The target was an iron-dependent alcohol dehydrogenase from Bacillota, possibly a single domain of it.

Target sequence: MDNFTFYAPTYFDFGKGSVAHVADLIKQFGGGKVLLHYGGGSIKRSGLYDEITKILTKASIPYVELGGVKPNPRSGLVYEGIDLCKKEGVDFILAVGGGSTIDSSKAIAAGSVYDGDYLDFYRGKEKITKALPIGTVLTIAAAGSEGSPNTVITDESTGLKKGSRGECLRPKFSIMDPSFPLWLRL

Starting minibinder sequence: QSPIERALDMFEDPADRREGERVVRRRLKKNDSPDARTSITLTALVMVFRSEERQKAREKARQ

In silico complex, binder last:
Amino acid sequence: MDNFTFYAPTYFDFGKGSVAHVADLIKQFGGGKVLLHYGGGSIKRSGLYDEITKILTKASIPYVELGGVKPNPRSGLVYEGIDLCKKEGVDFILAVGGGSTIDSSKAIAAGSVYDGDYLDFYRGKEKITKALPIGTVLTIAAAGSEGSPNTVITDESTGLKKGSRGECLRPKFSIMDPSFPLWLRL
Amino acid sequence: QSPIERALDMFEDPADRREGERVVRRRLKKNDSPDARTSITLTALVMVFRSEERQKAREKARQ
Repeated sequence: MDNFTFYAPTYFDFGKGSVAHVADLIKQFGGGKVLLHYGGGSIKRSGLYDEITKILTKASIPYVELGGVKPNPRSGLVYEGIDLCKKEGVDFILAVGGGSTIDSSKAIAAGSVYDGDYLDFYRGKEKITKALPIGTVLTIAAAGSEGSPNTVITDESTGLKKGSRGECLRPKFSIMDPSFPLWLRL
Repeated sequence: QSPIERALDMFEDPADRREGERVVRRRLKKNDSPDARTSITLTALVMVFRSEERQKAREKARQ
């Protein structure tokens, strides 16, 4: 199957071996120090984590990691991500996974450039008008978040799912490489 | 030609194309926004890839 690219507000890159493009795409969109954000252990078992970290290292892109995103991404991990991004001077987020990981990344991206409590965006107190740039490496087709301005977080203090949005949250790129296991939701 | 149409045109197996078209039609009926169309394009591309892998497996089994 030949590689397949197309433009929307997000640049999409589908193809066998397309994960090799991730370093150049990060640089193209201004990334200098990356947060590598992911869920559970599946990307490590598939070899996707090892391939991404090899590519970033070979390209001399410094990065810090935050794993552990749950299927309903939780407010506590987002606070950890914001603190990490501010402390380490992260300027780009690479989300590796599906919709939950991408929504967590969007929350971190907005919160990392905001001087208040990022839950303000999810409690209707503030609008998202700026964020760190985000790129994605997808492990599930049709996640929905890979090109959208929307983000949903579970506010652990209330147990409620809350949504927010901003056009600046749309990922700059989304890569899908079928050389690694993919989940398909029809 | 839209990205959805381009993806559907990549099917070589007619039965697999028909299934791809059915999935696309169902998804568009639920949500036909630009963002939904992007997600539907990715779904179609995964289906094309899986269709190609099935063809390779069938050809290998005949050898």

All structures were computer models, and the effects on binding were predicted by evaluating those modelled interfaces rather than measured.

## Step 1: L42F + M47Q

In the binder's third helix, Leu42 lay against the target's Phe12 and Glu146, while Met47 only grazed its Leu184 and Leu186. Together, these swaps were predicted to weaken binding.

Phe42 kept target Phe12 and reached Phe14 and Met176 but left Glu146, and Gln47 rested on target Leu186. The rigid ring may have fitted less well than leucine, or the polar glutamine may have suited its greasy neighbour poorly. The starting design remained the working design.

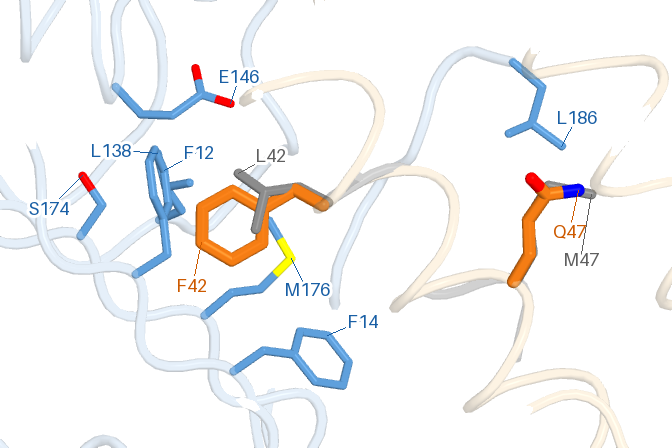
L42F + M47Q near target Phe12, Phe14, Glu146, Met176 and Leu186, with old side chains in gray, new ones in orange and target residues in blue. Dashes in these pictures mark polar contacts in a single prediction; the text goes by what most predictions agree on, which may be fewer bonds.

## Step 2: R50M

Binder Arg50, in the third helix, hydrogen-bonded to the backbone of target Leu182 and leaned on Leu184. Methionine here was predicted to be damaging.

Met50 found no lasting partner. Binder Thr43 and Val46 also lost target Leu184, although Val46 picked up Leu186. Methionine's side chain cannot donate a hydrogen bond, so the swap probably removed a tether to this target loop. Arg50 stayed.

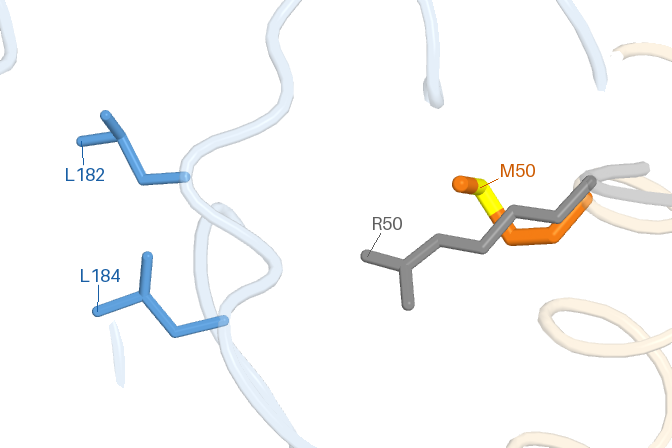
R50M beside target Leu182 and Leu184.

## Step 3: R50H

The same binder arginine, with its hold on target Leu182 and Leu184, next became histidine. This was predicted to diminish binding.

His50 touched target Leu184 and Leu186, but the bond to Leu182 was gone and binder Thr43 lost Leu184. Histidine can donate hydrogen bonds, yet it was probably too short to make this one. Both replacements pointed to a need for a long donor, and arginine was retained.

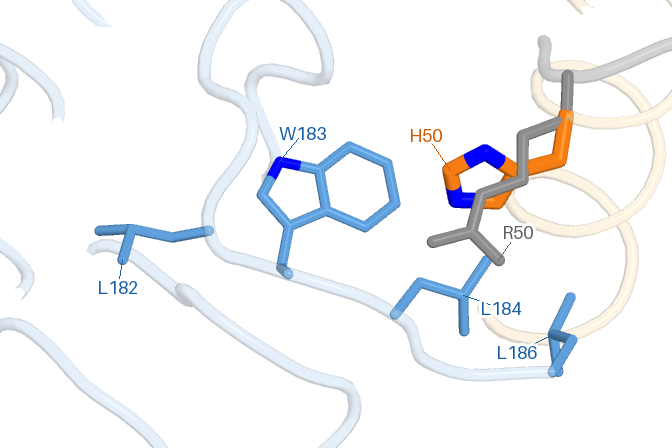
R50H with target Leu182, Trp183, Leu184 and Leu186.

## Step 4: T43V

Thr43, also in the binder's third helix, sat against target Leu184. The swap to valine was predicted to strengthen binding.

Val43 touched the same leucine. Valine has nearly the shape of threonine, with a methyl in place of the hydroxyl, so the benefit plausibly came from presenting a fully nonpolar surface to a nonpolar partner. T43V entered the working design.

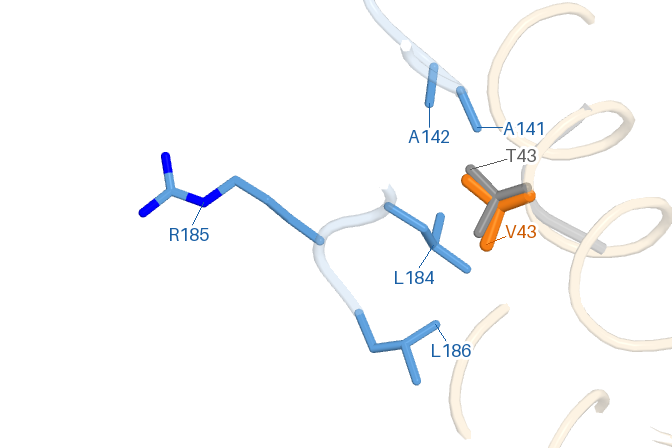
T43V near target Ala141, Ala142, Leu184 and Leu186.

## Step 5: F49Y + E52D

Further along that helix, binder Phe49 contacted the target's Met1, Phe14, Lys16 and Pro178. Binder Glu52 touched Met1 and hydrogen-bonded to its backbone. The pair was predicted to be tolerated, leaving binding about the same.

Tyr49 kept target Met1 and Pro178 but not Phe14 or Lys16, and Asp52 preserved both of glutamate's interactions. Keeping a ring at one site and an acid at the other may explain the even result. Neither swap was adopted at this step.

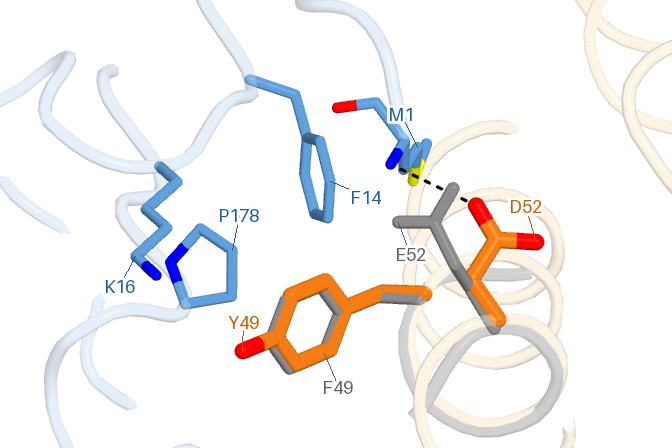
F49Y + E52D with target Met1, Phe14, Lys16 and Pro178.

## Step 6: L45Q

Binder Leu45, midway along the third helix, nestled among the target's Met1, Phe4 and Phe14. Glutamine was predicted to weaken binding severely.

The variant could not be placed reliably on the target, so its contacts were unknown. Burying an amide among hydrophobic side chains costs it its bonds to water, which was the likely problem. Leu45 was kept.

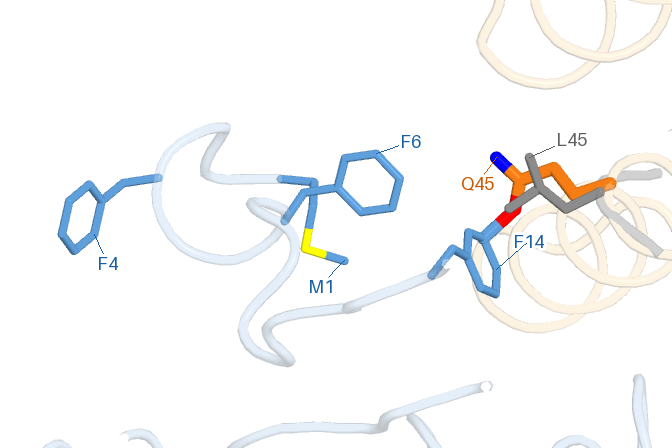
L45Q among target Met1, Phe4, Phe6 and Phe14.

## Step 7: F49R

This swap replaced the binder ring that lay against target Met1, Phe14, Lys16 and Pro178. It was predicted to be highly damaging.

The model gave no dependable binding arrangement. Arginine would bring a positive charge into a mostly nonpolar site and close to target Lys16, whereas the earlier tyrosine had preserved an uncharged aromatic ring. The working design was unchanged.

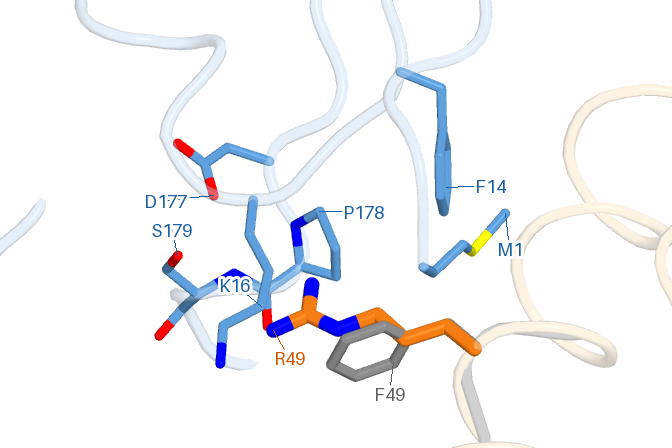
F49R, laid onto the earlier design's pose, near target Met1, Phe14, Lys16 and Pro178.

## Step 8: R27K + E52I

Arg27, in the binder's second helix, hydrogen-bonded to the backbone of target Arg185. Binder Glu52 still touched target Met1 and bonded to its backbone. The combination was predicted to boost binding.

Lys27 kept the backbone bond and added contact with target Leu186, while Ile52 stayed against Met1 without a hydrogen bond. Elsewhere, binder Leu45 lost target Met1, Val46 lost Phe14, and Phe49 lost Lys16. Lysine's fit against the leucine or a nonpolar neighbour for the methionine may have outweighed those losses, but neither could be credited separately. Both swaps were carried forward.

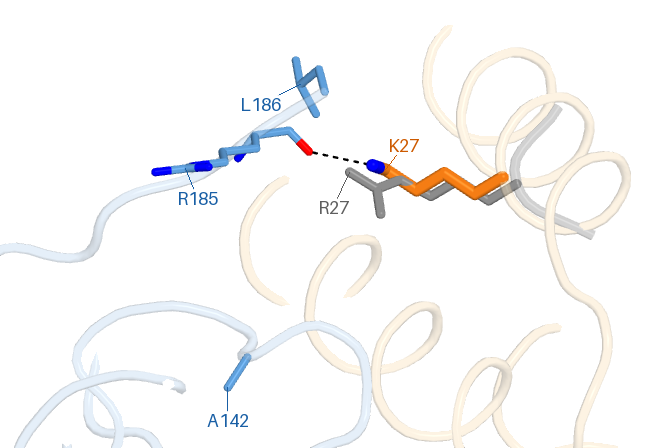
R27K with target Ala142, Arg185 and Leu186.

## Step 9: R26A + D35F

Binder Arg26, in the second helix, hydrogen-bonded to the backbone of target Leu186. Asp35, early in the third, touched target Ser148 and formed a salt bridge with Arg170. A steep drop in binding was predicted for this pair.

The binder's position became uncertain. Alanine could not supply arginine's hydrogen bond, and phenylalanine could not form a salt bridge, so either loss or both could have been responsible. Both swaps were discarded.

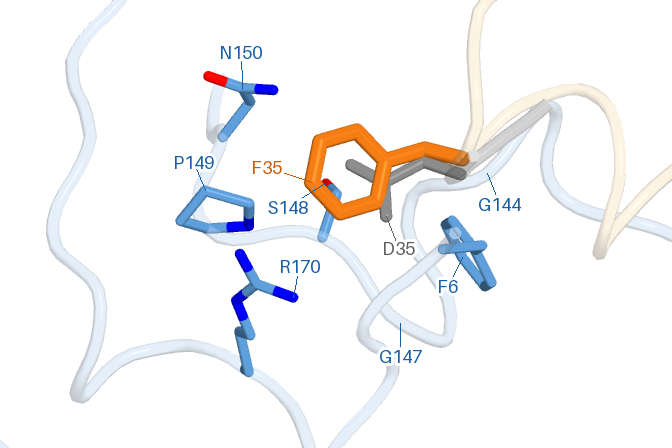
D35F near target Ser148, Pro149 and Arg170.

## Step 10: A7Y + S39P

Ala7, in the binder's first helix, rested on target Phe4. Ser39, in the third, touched target Ala143 and hydrogen-bonded to Glu146 and to the backbone of Ala143 and Gly144. These swaps were predicted to diminish binding sharply.

No trustworthy complex emerged. Proline lacks serine's hydroxyl and tends to distort helices, while tyrosine may have been too bulky for alanine's space. Their effects could not be separated, and neither was kept.

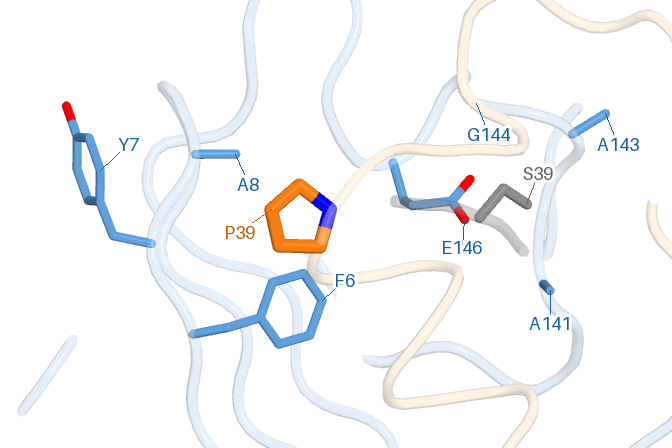
S39P, laid onto the earlier design's pose, near target Ala143, Gly144 and Glu146.

## Step 11: V43F + R50Q

Binder Val43 and Arg50 both touched target Leu184, and the arginine also bonded to the Leu182 backbone. Changing them together was predicted to be very damaging.

The variant had no well-defined placement on the target. Glutamine is shorter than arginine and may have missed the backbone bond, as histidine had, while phenylalanine may have crowded a site that suited valine. The working design kept both residues.

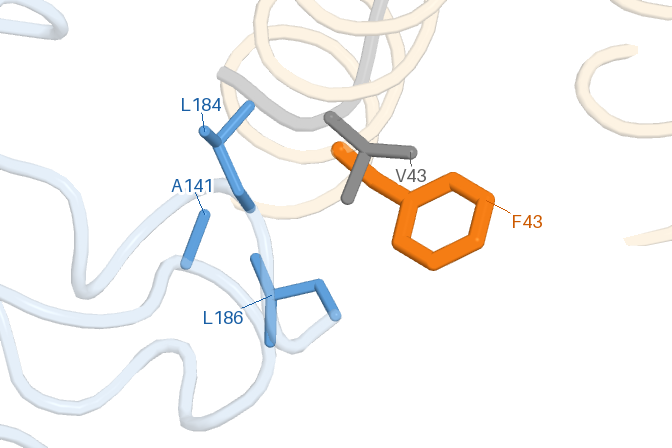
V43F with target Ala141, Leu184 and Leu186.

## Step 12: V48L + R50Y

Binder Val48, in the third helix, lay against target Met1, while Arg50 held target Leu182 and Leu184. This pair was predicted to weaken binding greatly.

Leu48 had no persistent target contact, and Tyr50 merely brushed target Leu182, which binder Val46 now touched. The binder's first helix also loosened: Arg6 lost its bond to the target's Thr5 backbone, Ala7 left Phe4, and Met10 left Met1. Such distant losses suggested that the whole binder had shifted, though either swap could have caused it. Both were rejected.

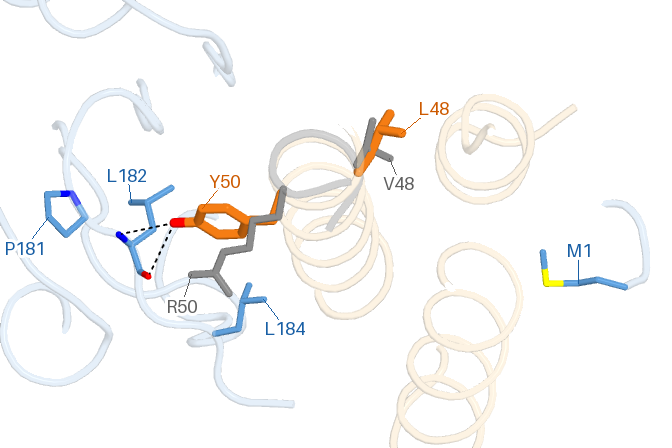
V48L + R50Y with target Met1, Pro181, Leu182 and Leu184.

## Step 13: T38A + F49Y

In the binder's third helix, Thr38 touched the target's Phe6 and Phe12, and Phe49 now touched its Met1, Phe14 and Pro178. The two swaps were predicted to be advantageous.

Ala38 kept only target Phe12, and Tyr49 retained all of phenylalanine's partners, so the contacts did not explain the gain. Alanine favors helices and removes a hydroxyl from an aromatic neighbourhood, which might have helped. However, F49Y had previously been tried only alongside E52D, so its share remained unknown. Both swaps joined the working design.

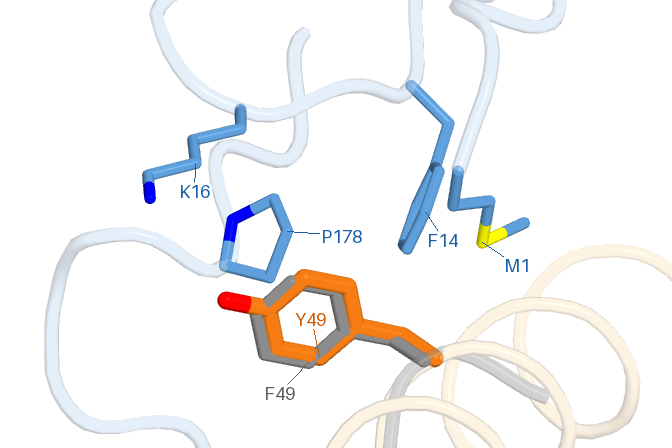
F49Y with target Met1, Phe14, Lys16 and Pro178.

## Step 14: I52V

Binder Ile52 touched only target Met1. Shortening it to valine was predicted to be roughly neutral.

Val52 made no sustained contact with the target, which suggested that the isoleucine's contact contributed little. With no clear gain, the working design kept Ile52.

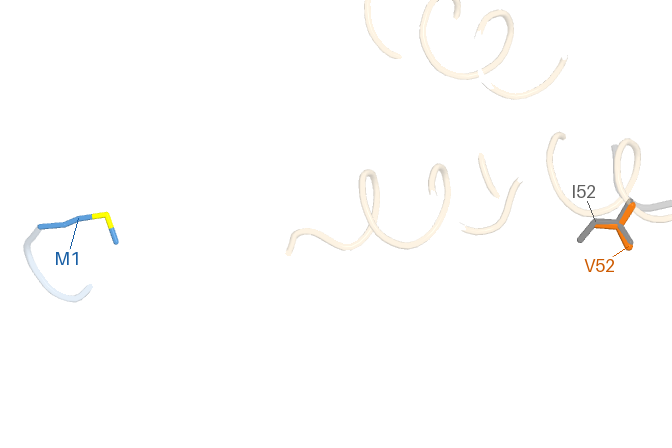
I52V beside target Met1.

## Step 15: L45R

Binder Leu45 now lay against the target's Phe4 and Phe14. Arginine in its place was predicted to diminish binding drastically.

Arg45 kept only target Phe14. In the binder's first helix, Pro3 lost target Phe6, and Arg6 lost both Phe4 and its bond to the Thr5 backbone. As with glutamine, a polar group probably fitted this hydrophobic patch badly, here disturbing the neighbouring helix too. Leucine stayed.

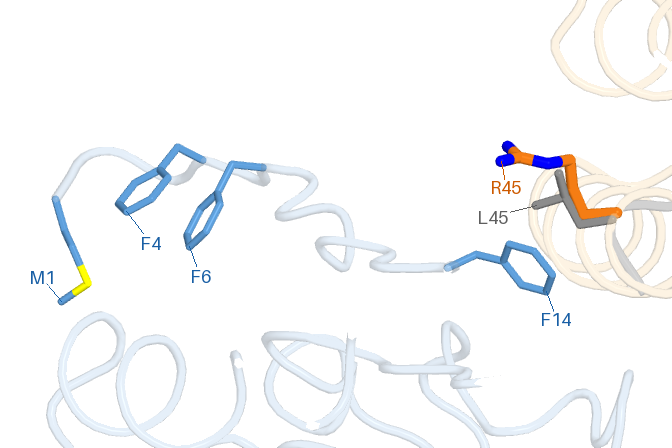
L45R among target Met1, Phe4, Phe6 and Phe14.

## The final design and what the predictions favored

The best design carried R27K + T38A + T43V + F49Y + E52I. It was predicted to bind far more strongly than the starting design, and its interface was modelled with confidence.

Final minibinder sequence: QSPIERALDMFEDPADRREGERVVRRKLKKNDSPDARASITLVALVMVYRSIERQKAREKARQ

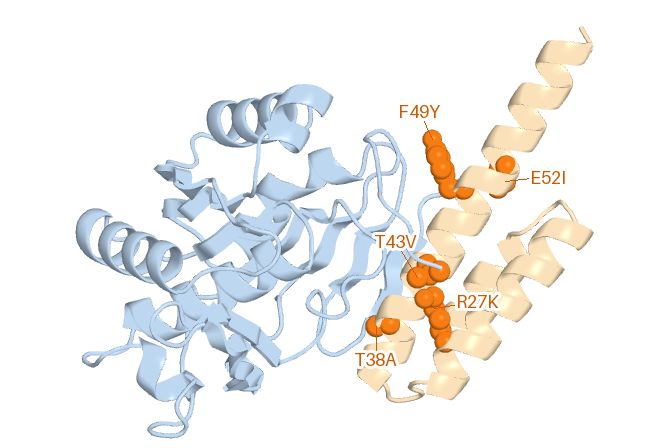
The whole final complex, with the target in pale blue, the binder in pale orange and the side chains that differ from the start as orange spheres.

The predictions favored hydrophobic cover for the target's Met1 and its strand residues Phe4, Phe6, Phe12 and Phe14, supplied by the binder's first and third helices. They called for leucine at binder position 45 and an aromatic ring at 49. Compact, nonpolar valine suited position 43, against target Leu184. Leucine at 42 and alanine at 7 and 38 also belonged to the best design, but were only varied in paired swaps. Position 52 accepted either isoleucine or valine.

Around this core, the predictions favored polar links to the target's loops. The clearest was binder Arg50, reaching the target's Leu182 backbone. With less direct evidence, they supported binder Arg26 and Lys27 bonding to the backbone of target Leu186 and Arg185, binder Asp35 pairing with target Arg170, and binder Ser39 bonding to target Glu146.

The main things to avoid were polar or charged side chains at binder position 45, arginine at 49, and replacing Arg50. Large rings at 7, 35, 42 or 43 and proline at 39 also warranted caution, although each appeared only alongside another swap.